Biochemist: What is the starting design, and how does it sit? The target is a bacterial D-isomer specific 2-hydroxyacid dehydrogenase NAD-binding domain-containing protein.

Target: MRQGKWLKKEYAGTEIAGKKLGLVGFGRIANSLAVKCLALGMDVMFTDILDLECDVCPQVGLEEVLAESDYVSIHIPFEGGEPLIGKKEIDLMKDGVFIINCARGGIVDEDALVDAIESGKVRGAALDVFKEEPLTNERLMKCDKISLTPHIGAATAEAQARIGDVIVDIVKELL

Starting minibinder: GRRRRRLYVYVIPTDDEEEASVLFFLLKFLLRDVDDDEVVVVIIELRNEDGDVKVVAVVAPRRR

Structure prediction before any mutation:
């Protein structure tokens, strides 16, 4: 990092302070995410079928995660069957919610999600997993507000460039 | 222009590819509403099993 300044929580809090992240499931990945998002200044809550002890953010019921969160992220296993997050669950969410599922395909009802985006209930979504893989759902493919970028553990185009040069190019485009 | 933008760069390490994907999407959504007077760039680093660190994503707000 040759340019810029590594900022403390008070500046991160300015951009994202008070945003509520709801985690559905609280395993290893959700725990790690919670710590990082708290450090970024978010309020974090989680639901899990197990009673867990957590000193850093509250465990609440699923309906409270749905009703109170600005961002909902999915971190549970799934063996098929009925989606956990269908029309009824989405209807409980805040208007303008963002939904993220990088866990398992089928947990979020894909048709209900597209319906909710088209009505304006859901402001945007990101799916890295799908009920059918590879992705065949044309409604998902056509929905501009759903980010469908494949799992990015491999380098994105930005990450393959030298980091300093990438930052400079981004700053030039934004200024 | 009379507005000078401040540049903020955050680096978030992770050792898990799924967490990196969630962070990427979450930050992409969060940074949509950042004030036009600020440029916020978030770098997500992935540490592999050998301890090597590589940048796997760079997230910045889109220009309006």
């Amino acid at each position: 990092m040759r340019q810029g300044k590594w900022l403390k929580k008070e500046y991160a809090g300015t951009e994202i302070a008070g945003k509520k992240l709801g985690l559905v499931g609280f395993g290893r990945i959700a725990n790690s995410l919670a710590v990082k998002c708290l450090a970024l200044g978010m309020d974090v809550m989680f639901t899990d079928i197990l009673d867990l002890e957590c000193d850093v953010c509250p465990q609440v019921g699923l309906e409270e995660v749905l009703a109170e969160s600005d961002y909902v992220s999915i971190h549970i296993p799934f063996e098929g069957g009925e989606p956990l997050i269908g029309k009824k669950e989405i209807d409980l969410m805040k208007d303008g919610v963002f939904i993220i599922n990088c866990a398992r395909g089928g947990i979020v009802d894909e048709d209900a999600l597209v319906d909710a985006i088209e009505s304006g209930k859901v402001r945007g979504a990101a799916l890295d997993v799908f009920k059918e893989e590879p992705l065949t759902n044309e409604r998902l493919m056509k929905c501009d507000k759903i980010s469908l970028t494949p799992h990015i553990g491999a380098a994105t185009a930005e990450a393959q460039a030298r980091i300093g040069d990438v930052i400079v190019d981004i700053v030039k485009e934004l200024l | 222009g009379r507005r000078r933008r401040r540049l903020y760069v955050y680096v978030i390490p992770t050792d898990d590819e799924e967490e990196a994907s969630v962070l990427f999407f979450l930050l992409k959504f969060l940074l949509r509403d950042v004030d036009d007077d600020e440029v916020v760039v978030v770098i997500i680093e992935l540490r592999n099993e050998d301890g090597d660190v590589k940048v796997v994503a760079v997230v910045a707000p889109r220009r309006r």

Structural biologist: Every structure and effect on binding here comes from prediction, not from laboratory testing. The 64-residue binder has one helix and three strands. Its helix lays V22, F25, L26, F29 and L30 against a largely hydrophobic target surface that includes L33, M42, Y71, F98 and I100. Binder D16, E19 and D33 form salt bridges with target R28, K36 and R123, while the strands reach the target's C-terminal helix.

Biochemist: What does the first step, Y10W/K28Y/D33E, do?

Structural biologist: It is expected to reduce affinity. On the binder's first strand, W10 trades tyrosine's contact with target W6 for L7, Y11, I16 and L40. In the helix, Y28 only grazes target S147, as lysine did, and E33 keeps the salt bridge to target R123. These contacts don't explain the decline, so the starting design remains the current lead.

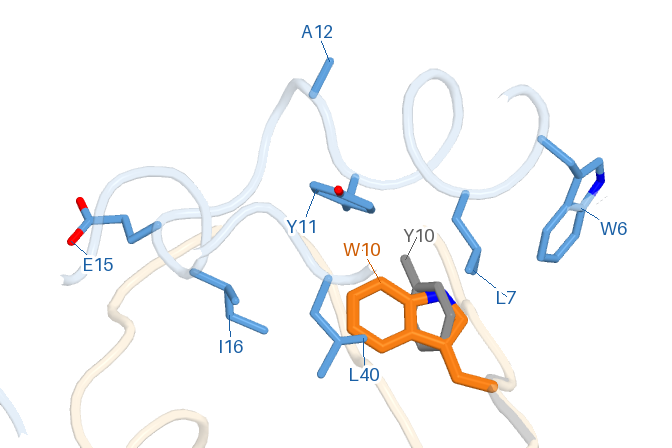
Y10W near target W6, L7, Y11, I16 and L40, with the old side chain gray, the new one orange and target residues blue. Throughout, dashed lines are the polar contacts of just the one model drawn; the description keeps to bonds found in a majority of the models.

Biochemist: And R6L/Y8W/F25Y?

Structural biologist: That is a poorer predicted binder. Position 6 has no lasting contact either way, and W8 lies against target E10 instead of Y11. Y25 keeps phenylalanine's packing around target I100, C102 and A126 and adds hydrogen bonding to T149. Burying a hydroxyl costs water contacts, which might cancel that gain, but either strand mutation could also be responsible.

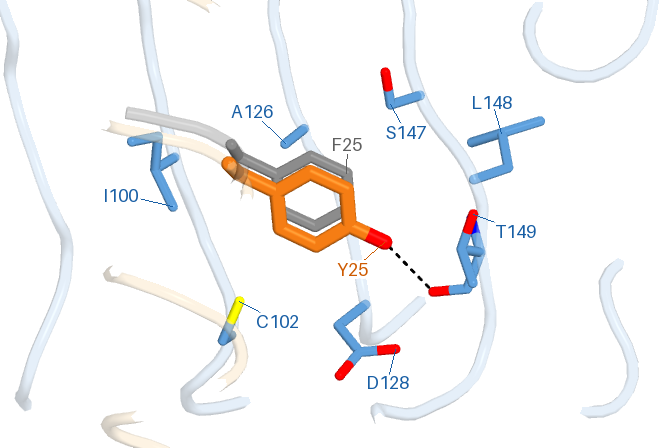
F25Y among target I100, C102, A126, S147 and T149.

Biochemist: How does V22T/L30I/P61I fare?

Structural biologist: Predicted affinity falls sharply. Threonine puts a hydroxyl into the helix's nonpolar face, keeping target L33 and H75 but losing C102. I30 holds target I16, M42 and Y71 but releases K19, and I61 gives up the loop proline's contact with target L174. The polar group at 22 is a plausible cause, though it isn't isolated.

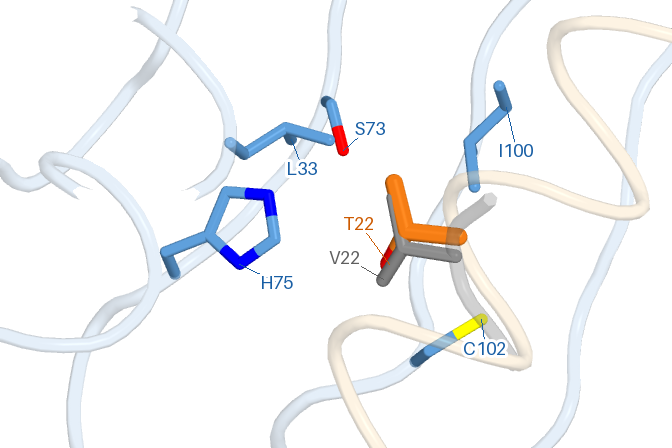
V22T beside target L33, H75 and C102.

Biochemist: What about L46Y on the second strand?

Structural biologist: Predicted affinity is about the same. Leucine hardly reached target G153, whereas tyrosine rests on I152 and hydrogen-bonds to the G153 backbone. The binder also shifts position, and the added contacts bring no net benefit, so the mutation isn't kept.

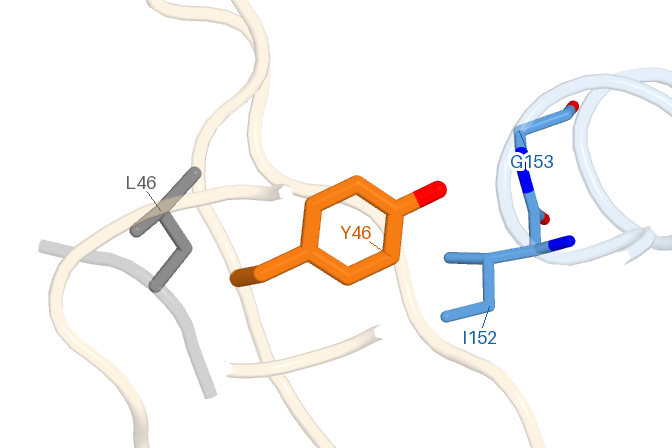
L46Y next to target I152 and G153.

Biochemist: And V55T on the third strand?

Structural biologist: The calculation is essentially indifferent. Valine sat against target A159 and I163, while the more polar threonine finds no consistent partner. Binder V9 and V59 pick up target I167 and I170, perhaps compensating. Valine stays.

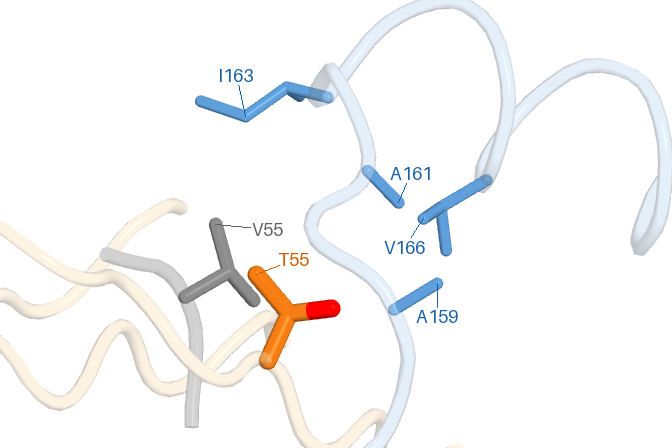
V55T near target A159, I163 and V166.

Biochemist: What happens with V22M/R32V/V56R?

Structural biologist: It is strongly disfavored by the calculation. M22 keeps target H75 and C102 but loses L33. V32 removes a like-charge pairing with target R123, along with the packing on F98. R56 reaches target I163, which binder V55 loses. Both replacements at 22 accompany large drops, suggesting that valine's compact, nonpolar shape suits the site, but each came with other mutations.

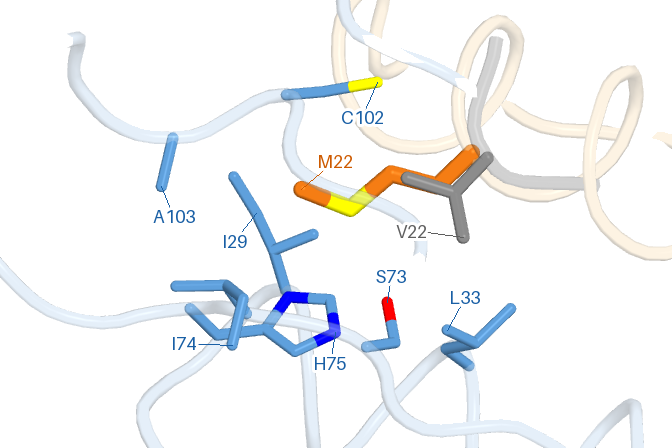
V22M among target L33, H75 and C102.

Biochemist: What does F29L do alone?

Structural biologist: The design becomes much less likely to bind, by the model. The binder's phenylalanine spanned target Y71, F98, I100, A125 and A126, and leucine retains only Y71 and F98. The binder moves, and its R32 leaves target F98. Hydrophobicity alone seems insufficient here, with the broad ring needed to cover this patch of target strands.

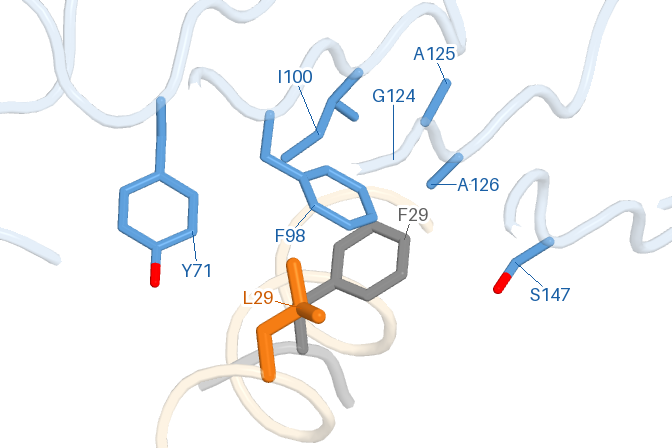
F29L against target Y71, F98, I100, A125 and A126.

Biochemist: And its neighbor, with L30Y?

Structural biologist: Predicted affinity falls. Tyrosine keeps target I16, K19 and Y71 and hydrogen-bonds to the I16 backbone, but it loses M42. The ring probably fits this spot less well than a branched aliphatic side chain.

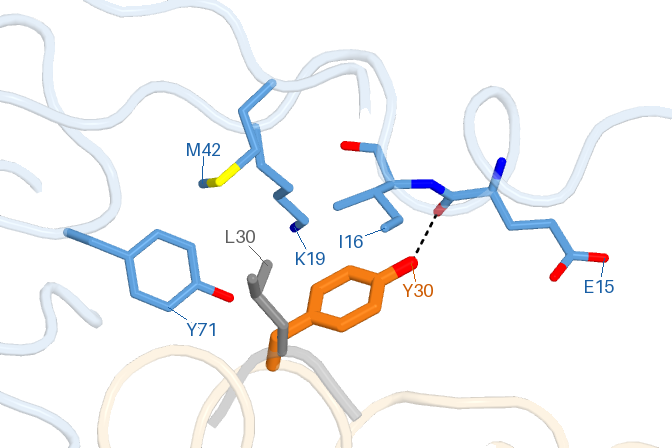
L30Y beside target I16, K19, M42 and Y71.

Biochemist: How about L30S?

Structural biologist: This too is a poorer predicted binder. Small, polar serine touches only target I16. Nearby, binder F29 loses target Y71 and binder R32 loses target F98, so nonpolar bulk at 30 may also help seat this end of the helix. The starting design is still the current lead.

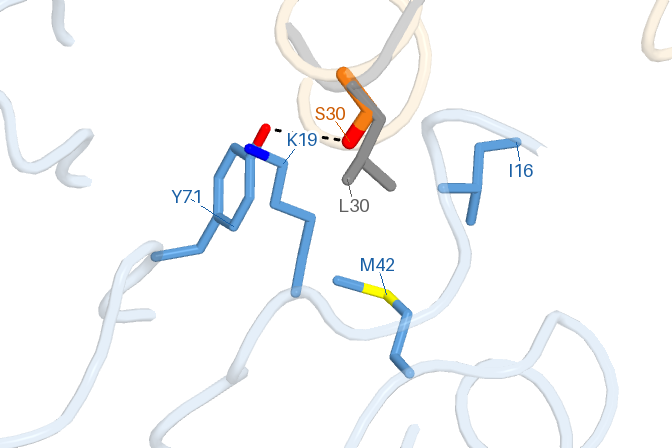
L30S with target I16, K19, M42 and Y71.

Biochemist: What comes of E17Q/R32E/E38R?

Structural biologist: Predicted affinity hardly moves. Q17 swaps a hydrogen bond to target H151 for one to the I152 backbone. E32 turns the like-charge pairing with target R123 into a salt bridge but no longer leans on F98. R38 turns a glancing contact with target E15 into a salt bridge and hydrogen-bonds to T14. Solvent competition may blunt these better-matched charges, and none is kept.

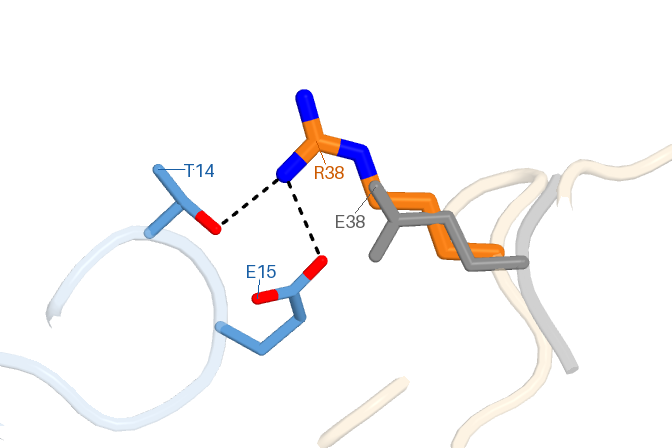
E38R near target T14 and E15.

Biochemist: And R6K/F29I/E38Y?

Structural biologist: That is expected to reduce affinity greatly. K6, like arginine, stays off the interface, and Y38 meets target Y11. Binder I29 holds only target Y71 and F98, just as leucine did. The binder is displaced again, and its D33 loses the salt bridge to target R123. Given F29L, the missing ring is the likeliest cause.

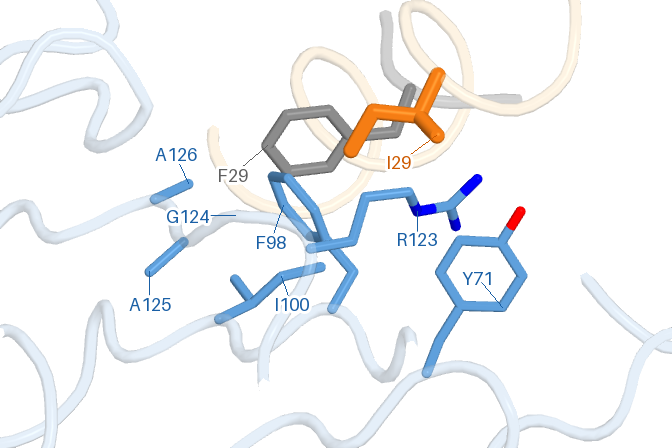
F29I among target Y71, F98, I100, A125 and A126.

Biochemist: What about R5I, in the N-terminal loop?

Structural biologist: The calculation shows no real preference. Isoleucine keeps arginine's contact with target L175 but cannot replace its hydrogen bond to the L174 backbone. That peripheral bond apparently matters little, and arginine stays.

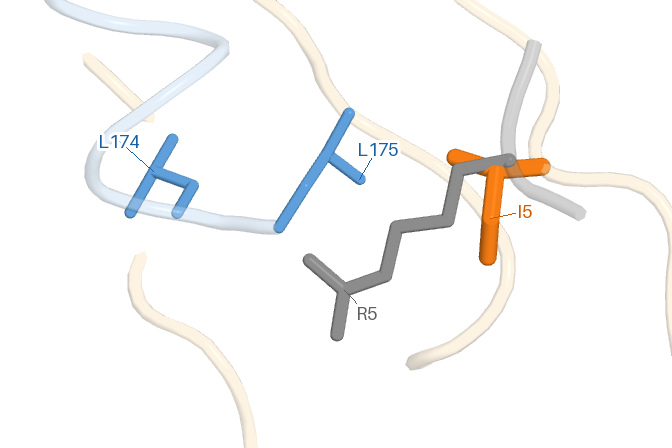
R5I beside target L174 and L175.

Biochemist: How does S21R/L30I/D35R turn out?

Structural biologist: Predicted affinity rises, and this becomes the current lead. Serine 21 only brushed the target, while arginine stretches along target P150 and I152 and forms a salt bridge with D128. In the loop after the helix, D35 had no stable partner, but R35 pairs with target E15. I30 preserves the packing on target I16, M42 and Y71 while losing K19. Matching arginines to target acids plausibly helps, although no single mutation can take the credit.

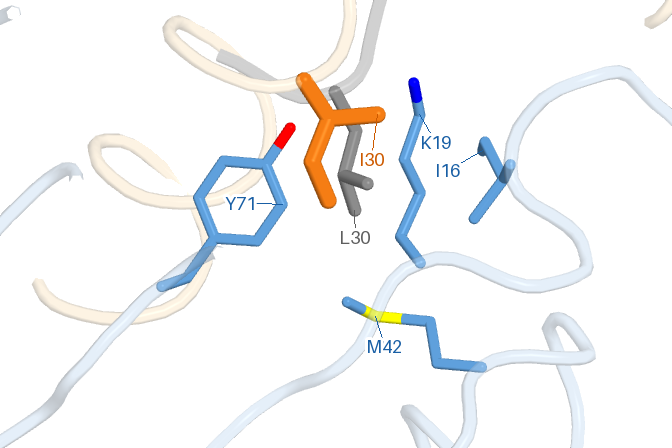
L30I against target I16, K19, M42 and Y71.

Biochemist: From that lead, what does V53R do?

Structural biologist: It is expected to enhance affinity, so it joins the current lead. Valine on the third strand made no lasting contact, but arginine hydrogen-bonds to the backbone of target A159 and A161. Its long side chain and hydrogen-bond donors probably suit this loop's carbonyls. Binder K54 and V55 release target Q160, while binder P13 gains a backbone hydrogen bond to target K36 and binder V22 reaches target I100.

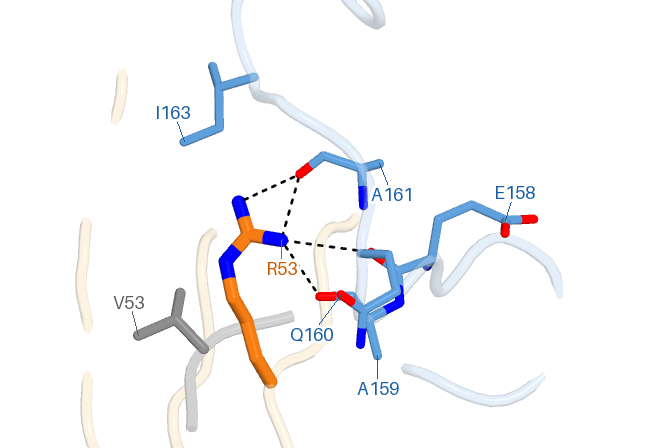
V53R near target A159, Q160 and A161, with the old binder laid onto the new pose.

Biochemist: And F25H, back in the helix?

Structural biologist: Predicted affinity is roughly unchanged. Histidine retains target I100 and A126 but loses C102, S147 and P150. A smaller, more polar ring seems tolerable here, but the current lead keeps phenylalanine.

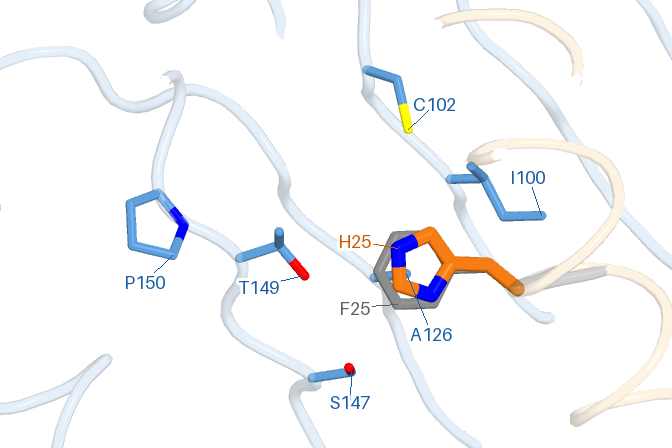
F25H among target I100, C102, A126, S147 and P150.

Biochemist: What about F25H/E38S/V55T together?

Structural biologist: The combination is disfavored by the calculation. H25 packs against target I100, A126 and P150 and hydrogen-bonds to D128, while binder R21 loses its packing on that aspartate. S38 removes a like-charge pairing with target E15. T55 touches target I163 and makes a backbone hydrogen bond to Q160. Since F25H alone was neutral, suspicion falls on the other mutations or their interplay.

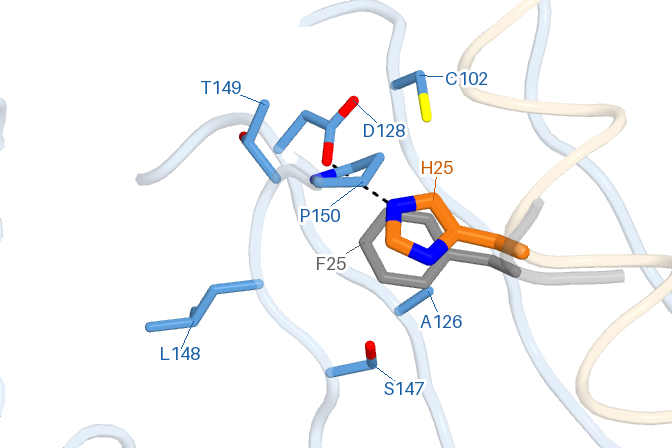
F25H near target A126, D128 and P150.

Biochemist: And V55T alone on this lead?

Structural biologist: It is less likely to bind, by the model, so valine stays. Valine skims target T156 and E158, and threonine skims Q160 and I163, which explains little. Elsewhere, binder P13, V22 and L26 lose target K36, I100 and M42, respectively. V55T was neutral in the starting design, so its cost seems to depend on context, perhaps on how the strand sits with binder R53 present.

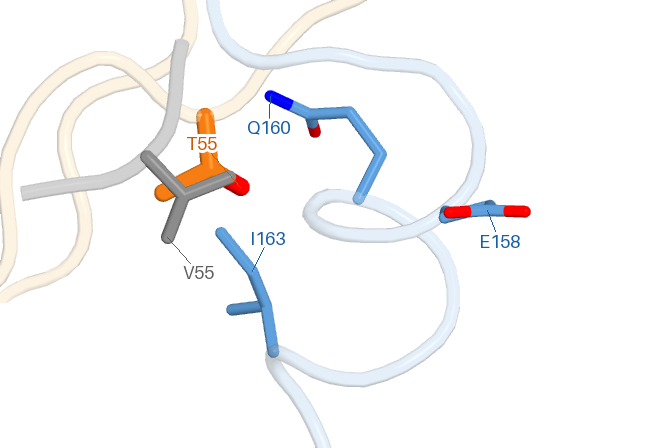
V55T near target E158, Q160 and I163.

Biochemist: Which design comes out best overall?

Structural biologist: The one carrying S21R/L30I/D35R/V53R. It is a better predicted binder than the start, with a confidently modelled interface.

Final design: GRRRRRLYVYVIPTDDEEEARVLFFLLKFILRDVRDDEVVVVIIELRNEDGDRKVVAVVAPRRR

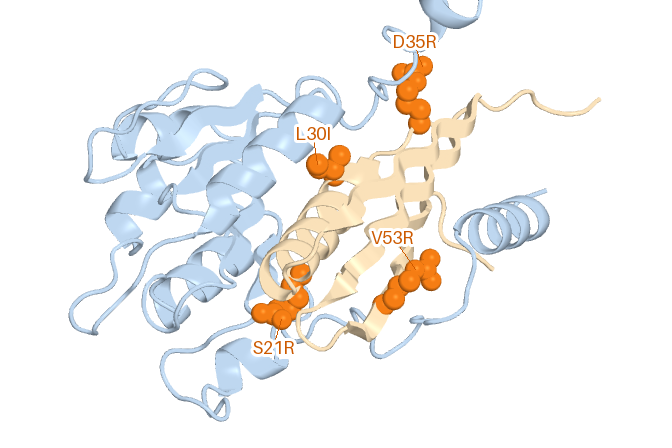
The final complex, with the target pale blue, the binder pale orange and side chains that differ from the start as orange spheres.

Biochemist: So what does this target want from a binder?

Structural biologist: The predictions favor a hydrophobic helix face, most clearly with phenylalanine at binder position 29, covering target Y71, F98, I100 and A126. They favor leucine or isoleucine at 30 against target I16, M42 and Y71 and, less certainly, valine at 22. Position 25 accepts phenylalanine or histidine. Binder L26 and the nonpolar strand residues facing target I163, I167 and I170 also contribute packing, though their importance is untested.

Around that core, the calculation favors arginine at 53, reaching the backbone of target A159 and A161. Arginines at 21 and 35, near target D128 and E15, are supported only jointly with L30I, and R35 keeps its contact but not its salt bridge in the final model. The predictions argue against leucine or isoleucine at 29, serine or tyrosine at 30, and threonine at 55 in the final design. An added hydrogen bond or salt bridge does not reliably raise predicted affinity, especially when nonpolar packing is given up for it.